A glutamate at the start of a strand brings a negative charge to a site otherwise rich in leucine, isoleucine and alanine. It belongs to our target, holo-[acyl-carrier-protein] synthase from Vibrio cholerae serotype O1, and the binder facing it is a nanobody. Every structure and every change in binding discussed here comes from computation, not experiment.

Target sequence: MIVGLGTDIAEIERVEKALARSGENFARRILTDSELEQFHASKQQGRFLAKRFAAKEAASKALGTGIAQGVTFHDFTISHDKLGKPLLILSGQAAELASQLQVENIHLSISDERHYAMATVILERR

Starting nanobody: QVQLQESGGGLVQAGGSLRLSCAASGSSVTFIQTDWDRQAPGKQRELVATITLSGSTNYADSVKGRFTISRDNAKNTVYLQMNSLKPEDTAVYYCNAASGYIGGRRKHYWGQGTQVTVSS

Co-folded model of the target and the binder:
């Protein structure tokens, strides 16, 4: 049973401009410590950050709050399985809300093109 | 590998008390919810008590005011204090816990159960 759906699209150029203005502080607002390690190793940092931003915005929308009401960007971590499929890890307030919705599975899909990154999140309960 | 182990069951007279423990061993895992269930012979398993990561609790009507669920985070252990026990409380008591959302899903863990017998 689907109990939440969220989607978000981010313009990569907007993210690159924000990164240029605010430096690593902008990335730290969005990324967890483990993600920041990957960000520093990325050859396309703006695209990396745009994808994570879109994924976390989509996840927060699926929860029904957006990035608000105690839900922060750091409540979300994106990892990957052996095949490179993105996986969403929840912590903090985001995990608490997902538990209240009785979420069992979280589905995350990320796409990007030359100018945009997009993410979709589905929250599934039994 | 995380394993849950219940302890503290046994035989007790009606009106007595027991404290059950549910201890987690193996990998360090943060649980977002831990439940105590019970199953009497010939009956369906029923939820007895719940404690969440935030400390919110919930109880079955049949045990409200008599049972208290609590958690010691330092020991990674959840307790069920059972007071004013009745013969109807006789059952196998199971703890079960859910992890946070690691790898895109909620993972569930179960213990093997501990017998509580309340004699009249």
């Amino acid at each position: 049973m689907i109990v939440g759906l969220g989607t978000d699209i981010a313009e990569i150029e907007r993210v690159e401009k924000a990164l240029a203005r605010s430096g690593e502080n902008f990335a730290r607002r969005i990324l967890t410590d483990s993600e920041l390690e990957q960000f520093h190793a990325s050859k396309q940092q703006g695209r990396f950050l745009a994808k994570r931003f879109a994924a976390k915005e989509a996840a927060s929308k699926a929860l029904g709050t957006g990035i608000a009401q105690g839900v922060t960007f750091h409540d979300f971590t994106i990892s990957h399985d052996k095949l490179g499929k993105p996986l969403l890890i929840l912590s903090g307030q985001a995990a608490e809300l997902a538990s209240q919705l009785q979420v069992e599975n979280i589905h995350l899909s990320i796409s990007d093109e030359r100018h945009y990154a997009m993410a979709t999140v589905i929250l599934e309960r039994r | 590998q995380v394993q849950l182990q219940e302890s503290g069951g046994g035989l007790v007279q009606a009106g007595g008390s027991l404290r059950l423990s549910c201890a987690a061993s193996g990998s360090s895992v943060t649980f977002i919810q831990t439940d105590w269930d019970r199953q009497a012979p010939g009956k369906q398993r029923e939820l007895v008590a719940t404690i969440t990561l935030s400390g919110s609790t919930n109880y079955a009507d049949s045990v409200k005011g008599r049972f208290t669920i609590s958690r010691d985070n330092a020991k990674n252990t959840v307790y069920l204090q059972m007071n004013s026990l009745k013969p109807e409380d006789t059952a196998v008591y199971y703890c079960n816990a859910a992890s946070g959302y690691i790898g895109g899903r909620r993972k569930h863990y179960w213990g093997q159960g501990t017998q509580v017998t309340v004699s009249s």

Numbering runs sequentially along each chain, with no antibody scheme. The glutamate is the target's Glu104, and the site also takes in a helix spanning Ala95 to Gln100 and a strand spanning Leu87 to Leu90. The nanobody meets it mainly through its CDR3 loop. Every swap is in the nanobody, and each variant is compared with the parent, the best design so far.

What happens if we change tyrosine 101 to asparagine and arginine 106 to tryptophan, both in CDR3? Predicted binding is much weaker. In the parent, Tyr101 lies against the target's Leu90, Ala95, Ala98, Ser99, Val103 and Ile106, while Arg106 pairs backbone to backbone with the target's Glu104. The variant cannot be placed reliably. Small, polar asparagine seems a poor filler for that greasy pocket, though tryptophan may share the blame.

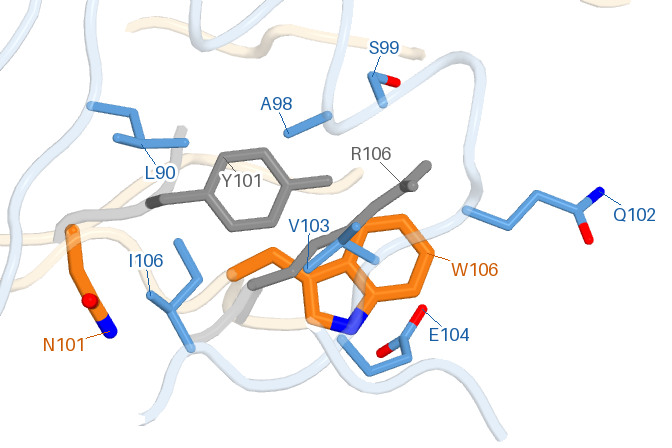
Tyrosine 101 to asparagine and arginine 106 to tryptophan are overlaid on the parent's pose near the target's Leu90, Val103 and Glu104, with old side chains gray, new ones orange and target residues blue. Here and below, any dashes link polar atoms that lie close in one sampled model; the discussion ignores those that don't recur across predictions.

How about tyrosine 101 to valine, with glycine 103 to isoleucine? The pair is predicted to be very harmful, and no dependable pose emerges. Valine is hydrophobic but lacks the ring's reach. The nanobody's Gly103 only grazes the target's Leu87, Leu88 and Ile89, yet a branched side chain could stiffen the loop there.

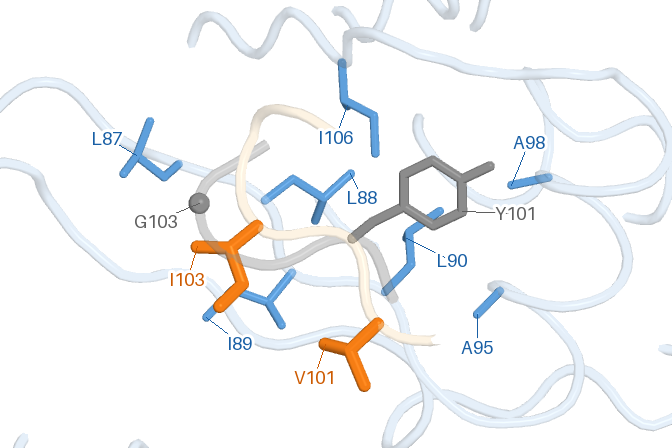
Tyrosine 101 to valine and glycine 103 to isoleucine appear with the target's Leu87 to Leu90.

Where do serine 54 to alanine, in CDR2, and tyrosine 101 to histidine take us? This variant is far less likely to bind, by the model, and its position is uncertain. Alanine lacks the hydroxyl Ser54 offers the target's Glu96. Histidine keeps a ring, but is probably too short to copy tyrosine's hydrogen bonds to the target's backbone at Ala98, Ser99 and Val103.

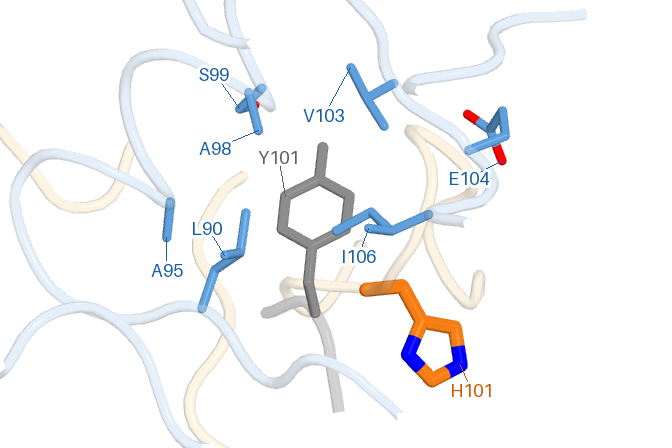
Tyrosine 101 to histidine is overlaid on the parent's pose among the target's Ala98, Ser99 and Val103.

And tyrosine 101 to methionine, alongside isoleucine 102 to leucine? Predicted binding is sharply reduced, with no clear arrangement to inspect. The nanobody's Ile102 only brushes the target's Ile89, so suspicion falls on methionine, which is greasy but has neither a flat ring nor a hydroxyl.

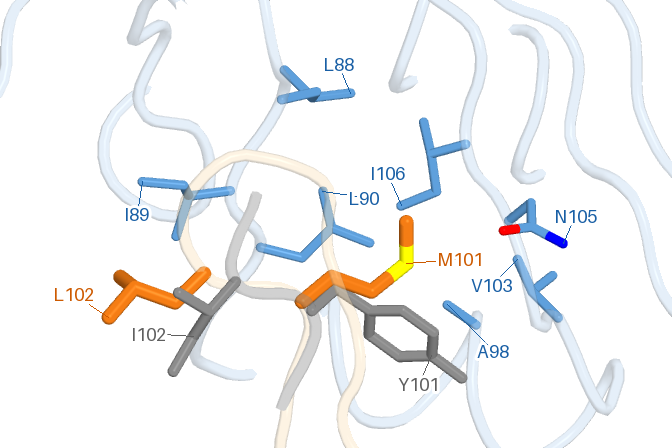
Tyrosine 101 to methionine and isoleucine 102 to leucine are set on the parent's pose beside the target's Ile89, Leu90 and Ile106.

What do alanine 98 to asparagine and arginine 106 to alanine do in CDR3? Together they are predicted to boost binding greatly. The nanobody's Ala98 had no steady contact, whereas Asn98 hydrogen-bonds to the target's Ser99. Ala106 keeps both the backbone pairing and the packing with the target's Glu104, so neither needs arginine. In CDR1, Ile32 now rests on the target's Ala95, and Gln33 packs against and hydrogen-bonds to its Ser99. A better grip on the helix may explain the gain, though we cannot divide the credit. This variant becomes the parent.

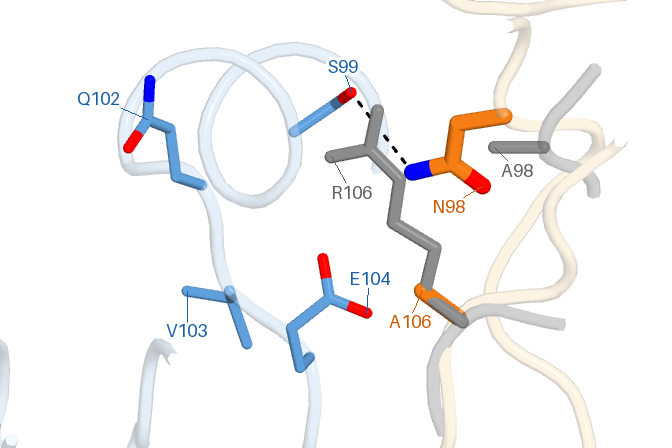
Arginine 106 to alanine and alanine 98 to asparagine are shown with the target's Ser99 and Glu104.

What follows from serine 56 to glycine, in CDR2, and tyrosine 101 to arginine? Predicted binding is far weaker, and the pose is unresolved. Ser56 has only a glancing contact with the target's Gln100. The likelier trouble is arginine, which would bring a charge into a largely nonpolar pocket.

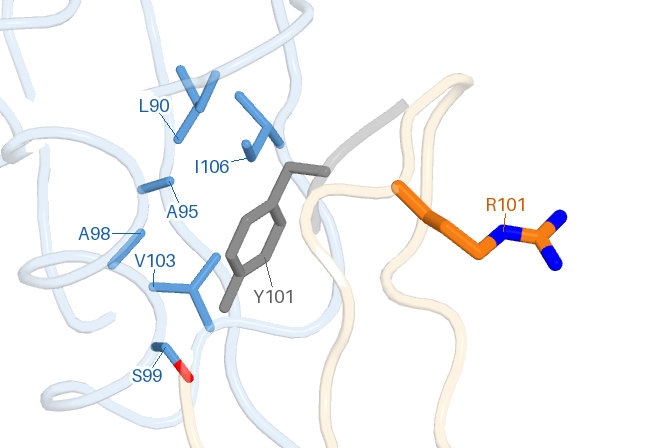
Tyrosine 101 to arginine is superimposed on the parent's pose near the target's Leu90, Ala95 and Ile106.

What if we make tyrosine 101 to serine and glycine 104 to phenylalanine? These swaps are predicted to diminish binding severely, leaving no trustworthy pose. Serine has a hydroxyl but no ring to carry it across the pocket. The nanobody's Gly104 forms backbone hydrogen bonds with the target's Leu88 and Ile106, a close approach that may leave no room for phenylalanine.

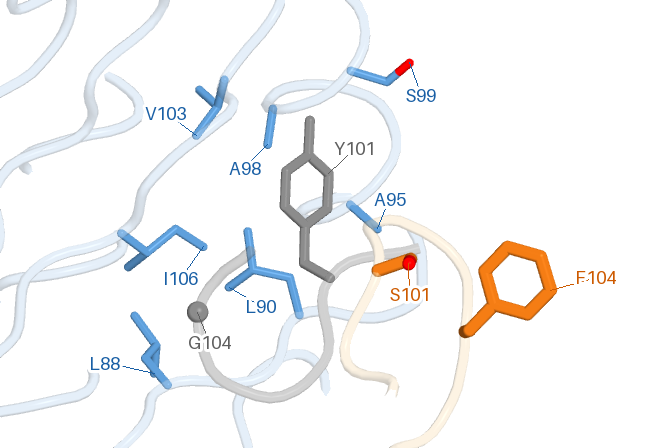
Tyrosine 101 to serine and glycine 104 to phenylalanine are drawn with the target's Leu88, Leu90 and Ile106.

How do leucine 53 to proline, in CDR2, and glycine 104 to leucine fare? By the model, the variant is much less likely to bind, and it finds no settled position. Leu53 makes little contact with the target's Glu96, but proline could bend CDR2. Leucine at 104 could crowd the backbone pairing, this time with Tyr101 intact.

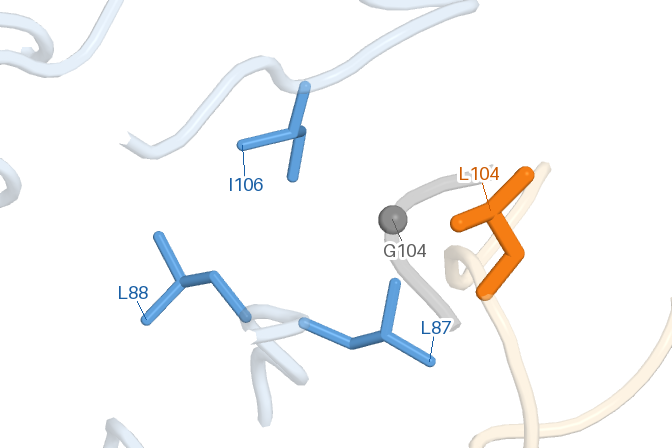
Glycine 104 to leucine is seen with the target's Leu87, Leu88 and Ile106.

What comes of glutamine 33 to glutamate, in CDR1, and asparagine 58 to aspartate, in CDR2? Predicted binding is greatly reduced, and the placement is unreliable. The parent's Gln33 hydrogen-bonds to the target's Ser99 and the backbone of its Gln100, while Asn58 has no steady partner. Glutamate cannot donate a hydrogen bond as the amide does, and extra negative charge may be unwelcome near the target's glutamates.

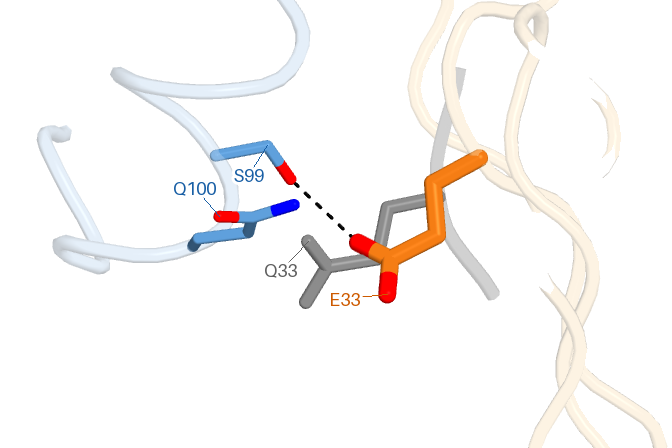
Glutamine 33 to glutamate appears beside the target's Ser99 and Gln100.

What about tyrosine 101 to phenylalanine, with arginine 105 to threonine? The combination is predicted to be very harmful, and yields no credible pose. Phenylalanine lacks only the hydroxyl, which suggests that tyrosine's hydrogen bonds matter as well as its packing. But the nanobody's Arg105, though it merely skims the target's Glu104 and Asn105, takes a positive charge with it, so the hydroxyl is not tested alone.

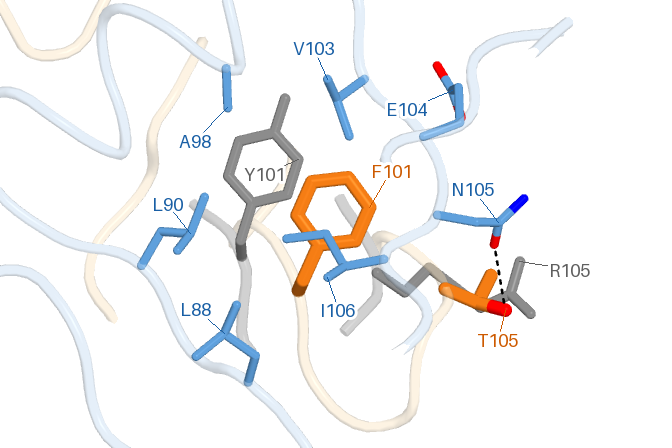
Tyrosine 101 to phenylalanine and arginine 105 to threonine are shown with the target's Leu90, Val103, Glu104 and Asn105.

How does the model treat glycine 104 to aspartate plus histidine 108 to tyrosine? Predicted binding is much weaker, with no firm position for the nanobody. Aspartate would put bulk and charge where Gly104 meets the target's backbone. His108 packs on and hydrogen-bonds to the target's Glu104, and the longer tyrosine may miss that geometry.

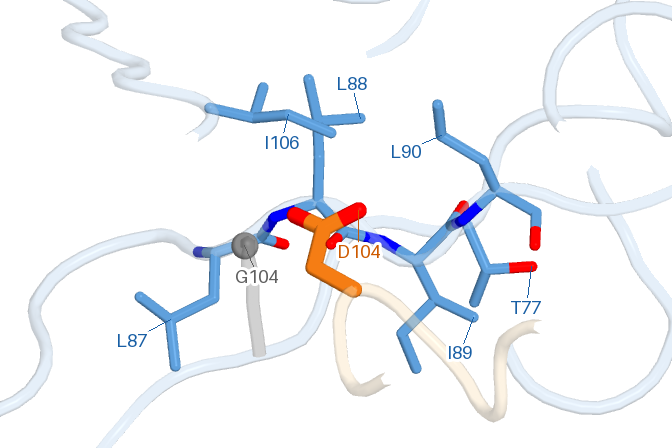
Glycine 104 to aspartate is overlaid on the parent's pose near the target's Leu87, Leu88 and Ile106.

What do threonine 52 to lysine and serine 54 to arginine bring to CDR2? They are predicted to diminish binding heavily, and the pose is in doubt. Thr52 rests on the target's Gln100, and Ser54 hydrogen-bonds to its Glu96. Positive charge might seem to suit that glutamate, but these long side chains may not fit where short ones sit close.

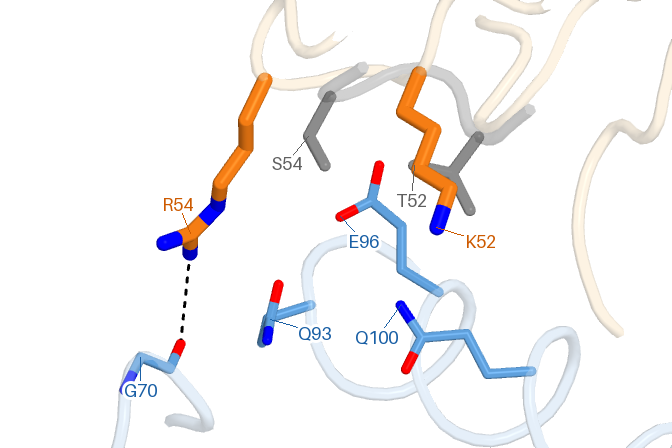
Serine 54 to arginine and threonine 52 to lysine are drawn near the target's Glu96 and Gln100.

And if the swaps are leucine 53 to tyrosine and asparagine 98 to tyrosine? The variant is far less likely to bind, by the model, which cannot place it with confidence. The nanobody gives up the Asn98 amide that bonds to the target's Ser99, and either new ring could crowd the helix.

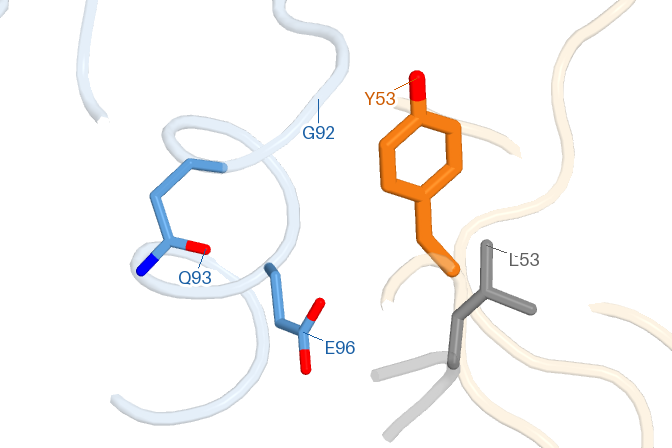
Leucine 53 to tyrosine is shown with the target's Gly92, Gln93 and Glu96.

What is the effect of isoleucine 32 to valine, in CDR1, and lysine 107 to glutamine, in CDR3? Predicted binding is improved. Ile32 lay on the target's Ala95 and Ser99, whereas the smaller Val32 lies on Ala95 and Glu96. The nanobody's Thr52 gains packing on that Glu96, while Tyr101 stops packing on the target's Ser99. Neither residue at 107 has a steady contact. The helix may sit more snugly, though the contacts do not clearly explain the gain. We carry both swaps forward.

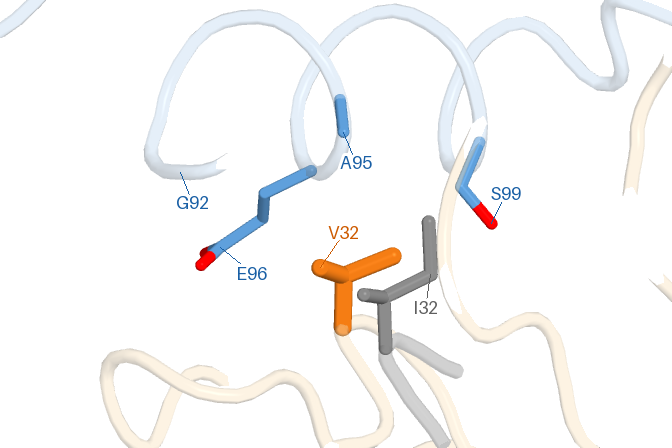
Isoleucine 32 to valine appears against the target's Ala95, Glu96 and Ser99.

Where do asparagine 98 to glutamate and alanine 106 to proline leave us? Predicted binding is drastically reduced, without a convincing pose. Proline has no backbone amide hydrogen, so it could break the pairing with the target's Glu104. Glutamate replaces the neutral partner of the target's Ser99 with a longer, charged one.

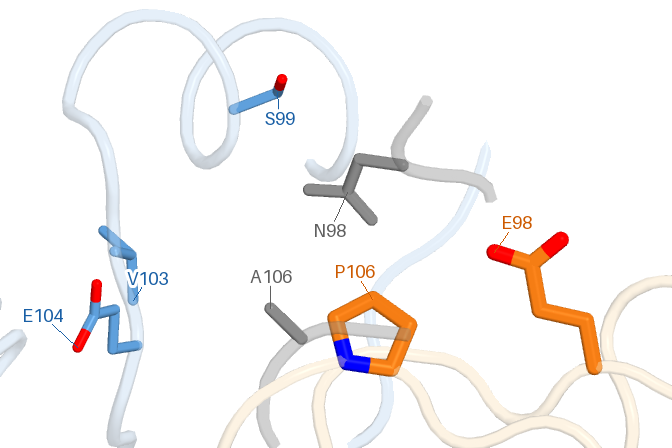
Asparagine 98 to glutamate and alanine 106 to proline are seen with the target's Ser99, Val103 and Glu104.

What of tyrosine 101 to leucine, with glycine 103 to alanine? This pair is predicted to be highly harmful, and its pose remains unclear. Leucine suits a greasy pocket but cannot replace tyrosine's side-chain hydrogen bonds. Even alanine might restrict the loop where it passes the target's Leu87 to Ile89.

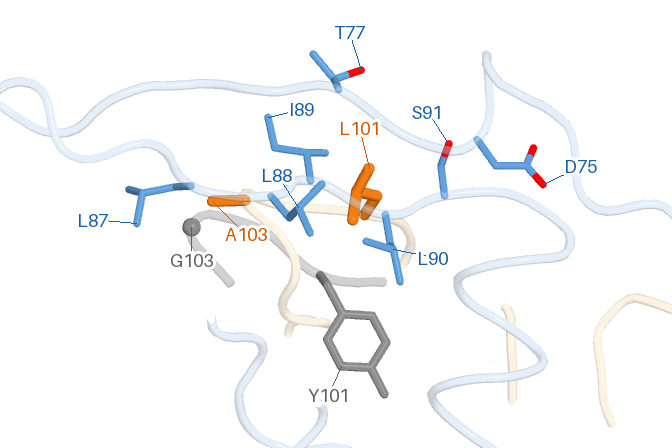
Tyrosine 101 to leucine and glycine 103 to alanine are placed on the parent's pose by the target's Leu87 to Ser91.

How do leucine 53 to phenylalanine and glycine 100 to glutamate, in CDR3, turn out? Predicted binding is much weaker. Where the old residues made only faint contact, Phe53 packs on the target's Gly92 and Glu96, with a backbone hydrogen bond to the latter, and Glu100 packs on its Ser91. However, the nanobody's Gln33 loses its packing on the target's Ser99 and its bond to the Gln100 backbone, and Thr52 comes away from Gln100. The new contacts seem to come at the cost of more valuable ones.

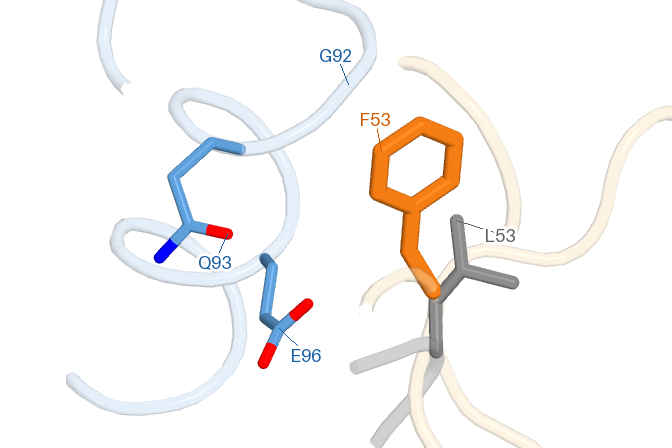
Leucine 53 to phenylalanine is drawn beside the target's Gly92, Gln93 and Glu96.

What happens with serine 56 to asparagine and histidine 108 to arginine? The pair is predicted to be helpful. Asn56, like the serine, stays at the fringe, brushing the target's Glu96 and Gln100. Arg108 turns histidine's hydrogen bond with the target's Glu104 into a salt bridge, although it sits near the like charge of the target's Arg126. The nanobody's Asp37 gains a salt bridge to that arginine, Asp35 a hydrogen bond to the target's Gln102, and Gln33 one to its Ser99 backbone. Better charge pairing plausibly explains the gain, though neither swap is tested alone. Both are kept.

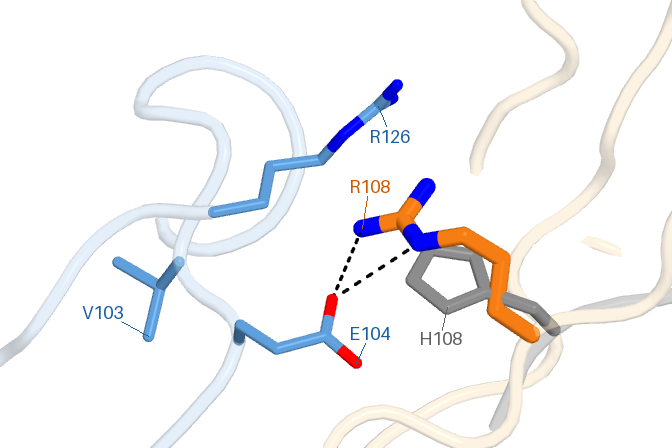
Histidine 108 to arginine is shown with the target's Val103, Glu104 and Arg126.

That variant is the best overall, with a confidently modelled interface and much stronger predicted binding than the start. It carries Val32, Asn56, Asn98, Ala106, Gln107 and Arg108.

Final nanobody: QVQLQESGGGLVQAGGSLRLSCAASGSSVTFVQTDWDRQAPGKQRELVATITLSGNTNYADSVKGRFTISRDNAKNTVYLQMNSLKPEDTAVYYCNANSGYIGGRAQRYWGQGTQVTVSS

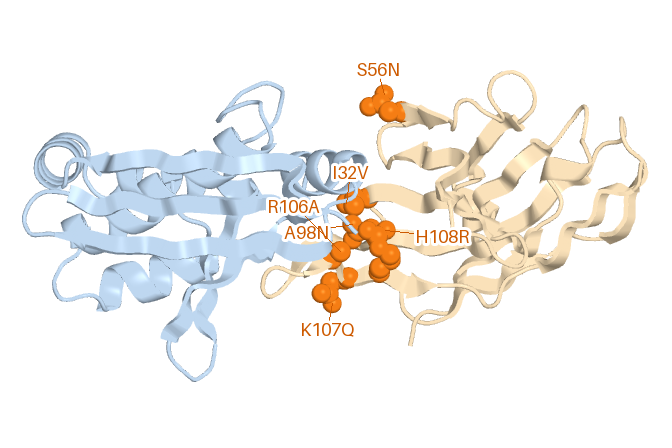
The whole final complex shows the target in pale blue and the nanobody in pale orange, with side chains that differ from the start as orange spheres.

So what does this target want? The predictions favor tyrosine at nanobody position 101, filling the pocket between the target's Leu90, Ala98, Val103 and Ile106 while hydrogen-bonding to its backbone. They favor glycine at 104 and an available backbone amide at 106, where alanine suffices. Along the target's helix they favor a compact hydrophobic residue at 32, neutral amides at 33 and 98, and short hydroxyl side chains at 52 and 54. Arginine at 108 suits the target's Glu104, while Asp35, Asp37 and Trp110 meet its Arg126.

Since swaps always come in pairs, the warnings are inferences too. The predictions argue against replacing Tyr101, adding side chains at 100, 103 or 104, putting proline at 106, making 33 or 98 acidic, and crowding positions 52 to 54 with large residues.